How do you get a small helical protein to grip a surface that is part charged and part greasy? Our target, a bacterial Rieske 2Fe-2S domain-containing protein, presents a loop of proline, tryptophan and histidine, with acidic side chains and an arginine nearby. A binder has to cover the rings while accommodating charges of both signs.

Here is the target: MSSKRRVRLAAVGDVAEGEGRVIETQGKELALFNVDGTYYVIDNMCAHRGGPLGEGELDGRIVSCPWHDWRWDVTTGANANNPAVKMACFPVTVEQGAIFVDLL

And here is our starting minibinder, 91 residues long: GPSPAERERRRAKRKALRRLEILREYLEMMLALGDRAAEHHSPEDAENRLRMLERYRRESRDPEVHALIDEVERMARRLLRMLEEQARAAQ

Predicted starting complex, target first:
Amino acid sequence: MSSKRRVRLAAVGDVAEGEGRVIETQGKELALFNVDGTYYVIDNMCAHRGGPLGEGELDGRIVSCPWHDWRWDVTTGANANNPAVKMACFPVTVEQGAIFVDLL
Amino acid sequence: GPSPAERERRRAKRKALRRLEILREYLEMMLALGDRAAEHHSPEDAENRLRMLERYRRESRDPEVHALIDEVERMARRLLRMLEEQARAAQ
């Protein structure tokens, strides 16, 4: 039986528009992004070879992995160069000035 | 205080240096792995790295950023040579 866990990641404002951050919680590394005031969360480990996506350069909704420049749409998890390759995305809610994620 | 343009240049510089520091740390790890580096880094990945560094060079005129690019490029070229030698030895 799987269960979801709602986890607080950060306060609103901790991650500026156009920025990302690596957050370790519940035994996972997550990448939290602020795209035009909307927050998105994907796995931090790039599917290519594990590079830290939360440290990558965010251009609009596309993050570039700092290790090998693989590019990912943070809103869908899809690889920009090969859309059949996807990273897990995690649902985000904002409540009372805090950013939460649902983990599986 | 600094103008809006100066604040943006300082922010861009900090971001550029941070990206290069992350890459330097990764390349140090790859070089330290020696023969095992091919498990984590192909010669094609190494060539793509050099293209990334050329792009970073075009994006900045800051001398501190360029100095770090030069250092990271030397490491990337050393890794590329090591991977190419490993590939030839395996034939």
């Amino acid at each position: 039986m799987s269960s979801k866990r709602r986890v607080r990641l950060a306060a609103v404002g901790d991650v500026a528009e156009g920025e990302g951050r690596v957050i370790e919680t519940q035994g996972k590394e997550l990448a939290l992004f602020n795209v035009d005031g909307t927050y998105y969360v994907i796995d931090n480990m790039c599917a290519h070879r594990g590079g830290p996506l939360g440290e990558g350069e965010l251009d609009g909704r596309i993050v570039s992995c700092p290790w090998h420049d693989w590019r990912w749409d943070v809103t869908t998890g899809a690889n920009a160069n090969n859309p059949a390759v996807k990273m897990a995305c995690f649902p985000v809610t904002v409540e009372q000035g805090a950013i939460f994620v649902d983990l599986l | 205080g600094p103008s809006p343009a100066e604040r943006e240049r300082r922010r861009a510089k900090r971001k550029a240096l941070r990206r290069l520091e992350i890459l330097r740390e990764y390349l140090e790890m790859m070089l330290a792995l020696g023969d095992r580096a091919a498990e984590h880094h192909s010669p094609e990945d190494a060539e793509n790295r050099l293209r990334m560094l050329e792009r970073y060079r075009r994006e900045s005129r800051d001398p501190e950023v360029h100095a770090l690019i030069d250092e990271v490029e030397r490491m990337a070229r050393r890794l590329l040579r090591m991977l190419e030698e490993q590939a030839r030895a395996a034939q």

Every structure and outcome here is computed from modelled interfaces, and nothing is measured. We compare each variant with the reference, the best design so far.

## Variant 1: E28D

We begin on the binder's first helix, where E28D shortens Glu28, a residue with no stable target contact. Predicted affinity is essentially unchanged, and we keep the starting design. Asp28 finds no lasting partner either, although binder Arg49 gains a hydrogen bond to target His68.

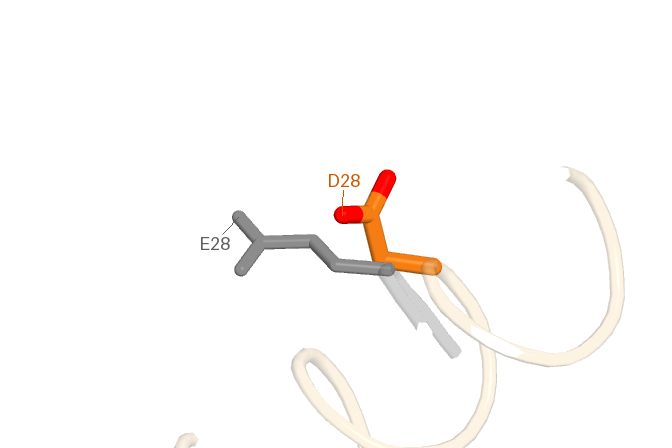
E28D, with the old side chain gray and the new one orange; target residues, blue in close-ups, are too distant to appear here. In every panel, a dashed line is a polar contact in that particular model; the description keeps to bonds found in a majority of the models.

## Variant 2: Y26F

Binder Tyr26, on the same helix, lies against target Trp67 and His68 and hydrogen-bonds to the histidine. Y26F removes just its hydroxyl. This variant is far less likely to bind, by the model, and has no reliable placement on the target. Since the ring survives, the hydrogen bond probably matters.

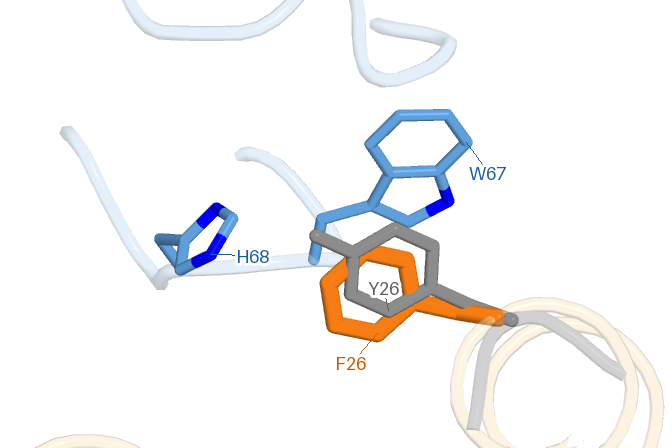
Y26F beside target Trp67 and His68.

## Variant 3: Y26M and H41I

Now Y26M replaces that tyrosine, while H41I changes binder His41, a loop residue that grazes target Arg49 and His68. Predicted affinity is much lower. No convincing complex emerges; losing the tyrosine could explain that, but we cannot separate the substitutions.

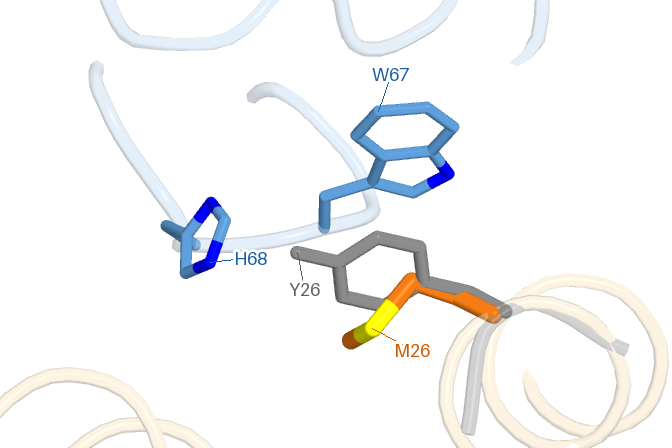
Y26M, overlaid on the reference pose, with target Trp67 and His68.

## Variant 4: L23K

L23K puts a charge at Leu23, a first-helix residue that only brushes target Pro66 and Trp67. We get a poorer predicted binder. Lys23 hydrogen-bonds to the Pro66 backbone and forms a salt bridge with target Asp69, but binder Arg55 loses its own bridge to Asp69. The lysine may simply displace a partner while paying to shed water.

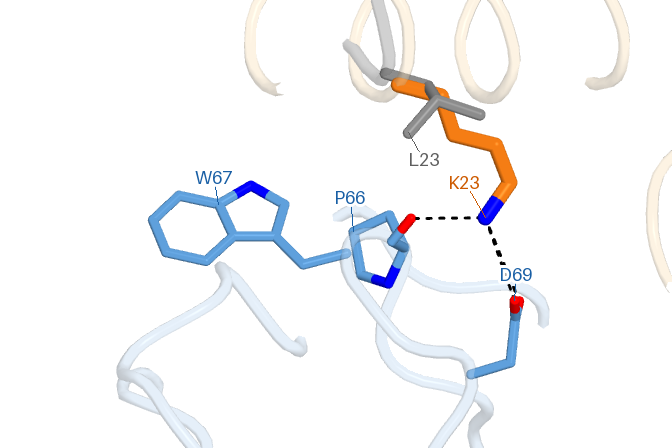
L23K with target Pro66, Trp67 and Asp69.

## Variant 5: Y26M and M52R

Y26M again removes the tyrosine from target Trp67 and His68. Alongside it, M52R replaces third-helix Met52, which rests on target His68 and Asp69. By the model, the pair is less likely to bind. Its pose is uncertain, so new contacts cannot tell us why, though the missing tyrosine is a suspect.

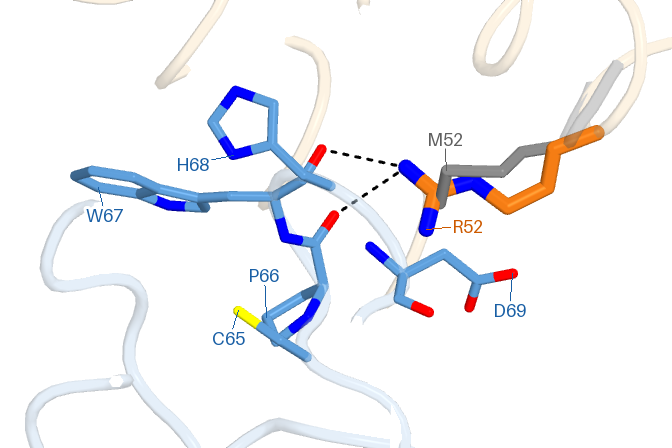
M52R with target Cys65 through Asp69.

## Variant 6: M52R

What about M52R alone, replacing the methionine against target His68 and Asp69? Predicted affinity holds about level, and the reference stays. Arg52 hydrogen-bonds to the backbone of target Pro66 and lies against Asp69, forming a salt bridge. These contacts may just offset the lost packing on His68, which points to Y26M as the previous variant's liability.

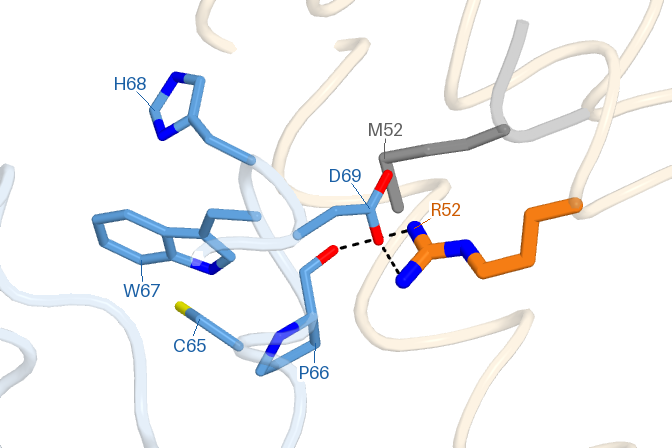
M52R beside target Cys65, Pro66, Trp67, His68 and Asp69.

## Variant 7: H41K and D45S

H41K changes the binder's loop histidine, in light contact with target Arg49 and His68. D45S replaces third-helix Asp45, which forms a salt bridge with that arginine and leans on His68. The result is a far poorer predicted binder, with no dependable pose. Removing an acid and adding a lysine near an arginine looks electrostatically unfavorable, but either substitution could be responsible.

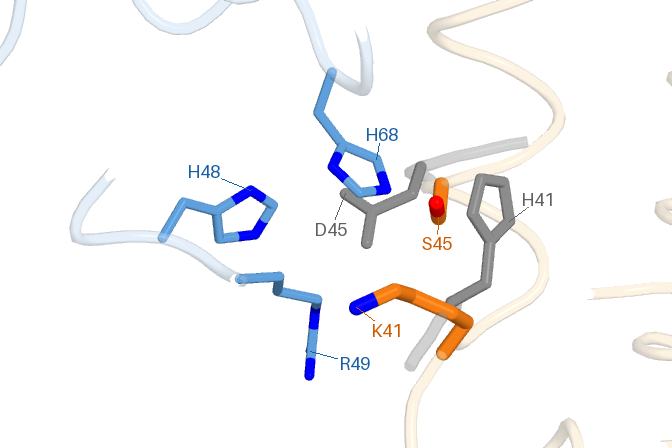
D45S and H41K, overlaid on the reference pose, with target His48, Arg49 and His68.

## Variant 8: M52F

M52F puts an aromatic ring where binder Met52 meets target His68 and Asp69. Predicted affinity is lower, and the binding geometry is unclear. Methionine and arginine are both flexible and unbranched, so perhaps a rigid ring fits this space less well.

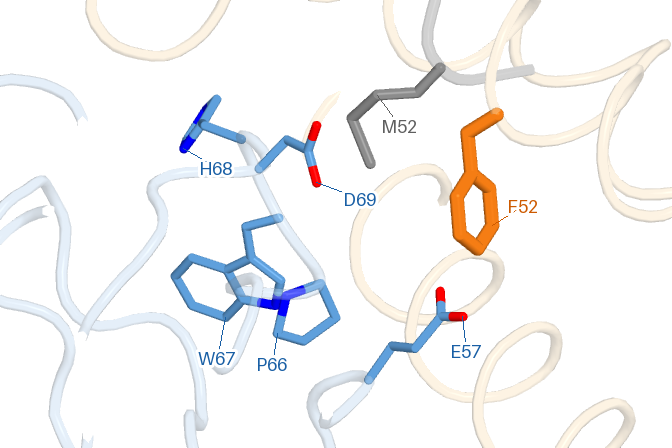
M52F with target Glu57 and Pro66 through Asp69.

## Variant 9: R19E and Y26R

On the first helix, R19E reverses the charge of Arg19, which touches target Glu57 and forms a salt bridge with it. Y26R replaces the tyrosine against target Trp67 and His68. The model makes this variant less likely to bind and cannot place it securely. Repulsion from Glu57 and loss of the tyrosine are both plausible causes.

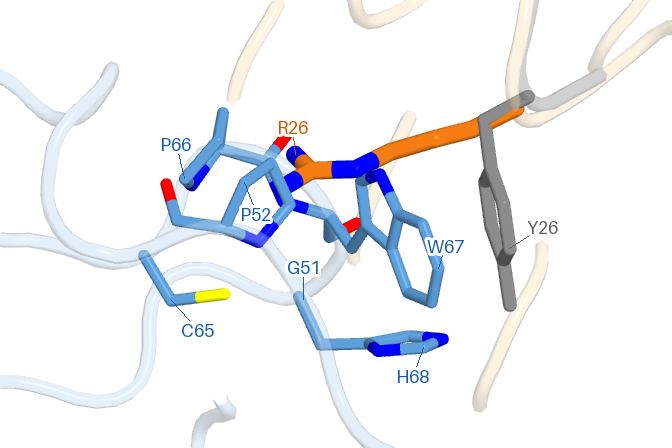
Y26R, overlaid on the reference pose, near target Pro52, Pro66, Trp67 and His68.

## Variant 10: R18Q

Next door, binder Arg18 forms a salt bridge with target Glu55, and R18Q makes it neutral but still polar. This is a poorer predicted binder. We have no trustworthy pose, but glutamine presumably cannot replace the charge attraction.

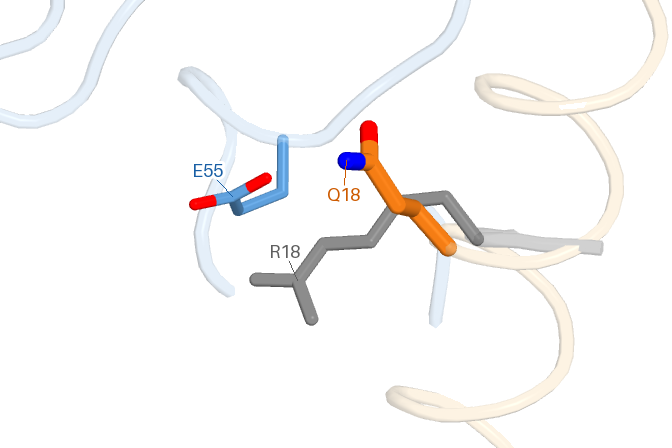
R18Q beside target Glu55.

## Variant 11: R49I

Both chains have an Arg49. R49I changes the binder's, on the third helix, which hydrogen-bonds to the backbone of target Trp67. Predicted affinity is far higher, and this becomes our reference.

Ile49 sits against target His68, and binder Leu23 and Met52 now both pack against Trp67. Binder Glu39 loses a backbone hydrogen bond with target Arg49, while binder Glu59 no longer crowds the like-charged target Glu57. A compact hydrophobic side chain seems to let the helices settle more snugly around the loop.

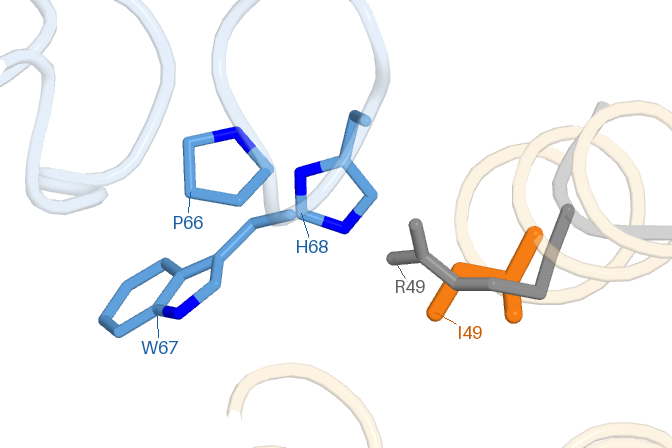
Binder substitution R49I with target Pro66, Trp67 and His68.

## Variant 12: L23F

With Ile49 carried forward, L23F enlarges binder Leu23, now resting on target Trp67. Binding becomes far less likely, by the model, and no clear pose results. Phenylalanine may be too bulky for the space that leucine fills.

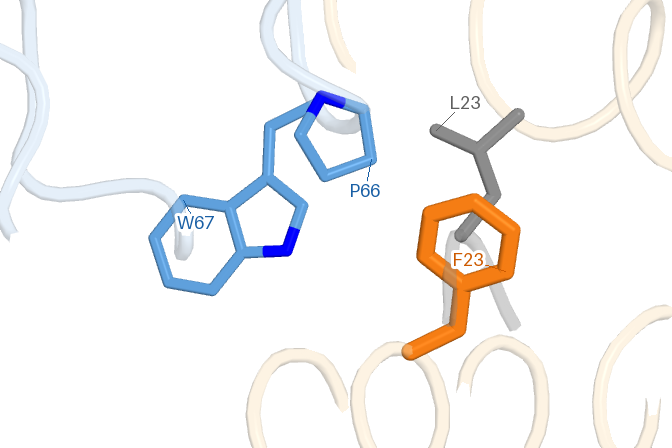
L23F beside target Pro66 and Trp67.

## Variant 13: R18V

R18V swaps binder Arg18, the salt-bridge partner of target Glu55, for a short hydrophobic residue. We get a much poorer predicted binder, whose placement is doubtful. As with glutamine, the simplest reading is that the positive charge matters here.

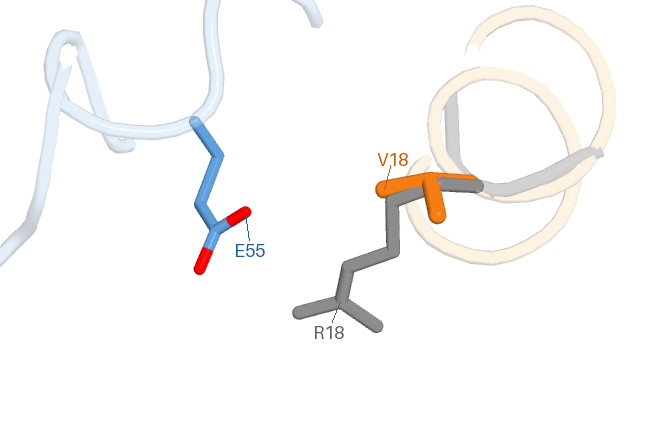
R18V, overlaid on the reference pose, with target Glu55.

## Variant 14: I22Y and I49Q

I22Y enlarges first-helix Ile22, which contacts target Glu55 and Pro66, and I49Q turns the isoleucine against target His68 polar. Predicted affinity comes out far lower, without a credible pose. Crowding at position 22, lost hydrophobic packing at 49, or both could account for it.

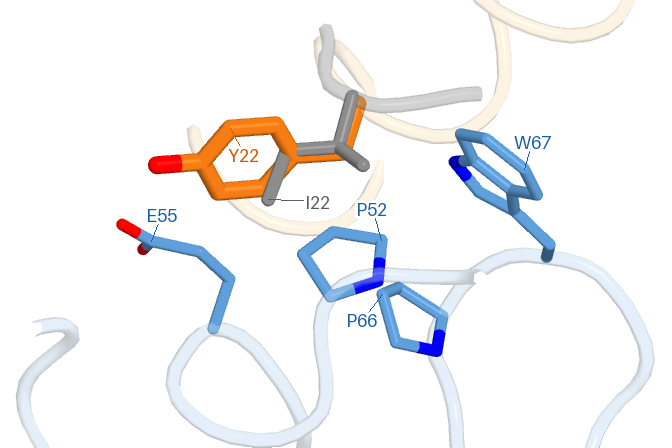
I22Y with target Pro52, Glu55, Pro66 and Trp67.

## Variant 15: P2L and N48S

P2L changes binder Pro2, a loop residue with no consistent target contact, and N48S shortens third-helix Asn48, which skims target His68. This is a better predicted binder, and both substitutions join the reference. Ser48 packs against His68, while Leu2 has no settled partner. The smaller serine may allow a closer fit, but neither substitution is tested alone.

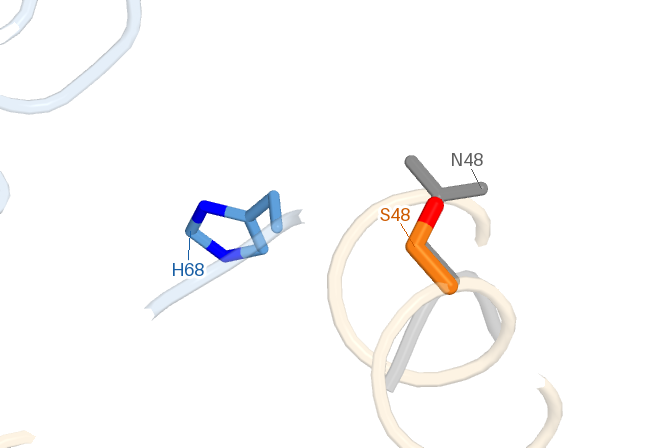
N48S beside target His68.

## Variant 16: Y26R

On this reference, Y26R alone replaces the binder tyrosine that covers target Trp67 and hydrogen-bonds to His68. By the model, it is far less likely to bind, and its pose is unresolved. Arginine can donate hydrogen bonds, but apparently cannot reproduce tyrosine's arrangement of ring and hydroxyl.

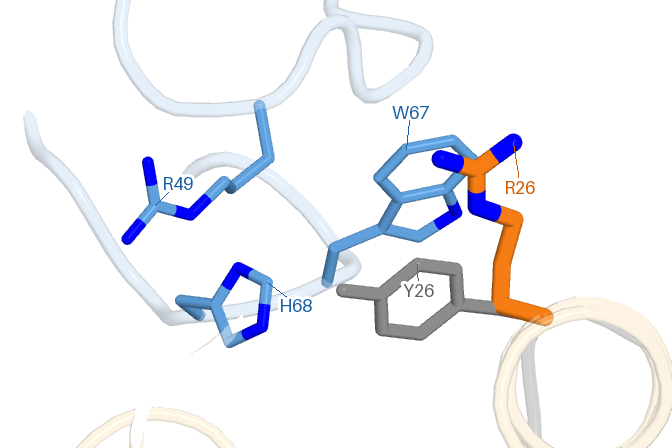
Y26R, overlaid on the reference pose, with target Arg49, Trp67 and His68.

## What the target asks of a binder

Our best design is variant 15, which carries P2L, N48S and R49I. Its predicted affinity is far higher than the starting design's, and its interface is modelled with confidence.

Here is its sequence: GLSPAERERRRAKRKALRRLEILREYLEMMLALGDRAAEHHSPEDAESILRMLERYRRESRDPEVHALIDEVERMARRLLRMLEEQARAAQ

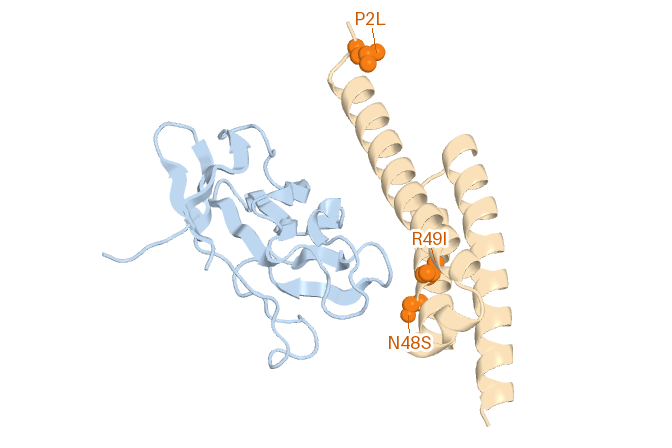
The final complex, with the target pale blue, the binder pale orange, and side chains that differ from the start as orange spheres.

So what do the predictions favor? At the center, they favor binder Tyr26 against target Trp67 and His68, offering both a ring and a hydrogen bond. Around it, they favor aliphatic side chains covering the target's Pro66 to His68: Ile22, Leu23, Met52 and notably Ile49. Position 52 also tolerates arginine in the starting design. Binder Ser48 and Met29 add packing on His68 and Trp67 respectively, though their individual worth is untested.

Around that core, the favored design matches charges. Binder Arg18 with target Glu55 has the most direct support. Binder Arg11, Arg19 and Arg55 pair with target Glu19, Glu57 and Asp69, and binder Asp45 with target Arg49, although no variant changes one of these alone.

The predictions argue against replacing Tyr26, neutralizing Arg18, putting phenylalanine at 23 or 52, or adding a lysine at 23 that appears to compete for an already paired acid. They favor close, moderately sized hydrophobic packing on the target's loop, with complementary charges around it.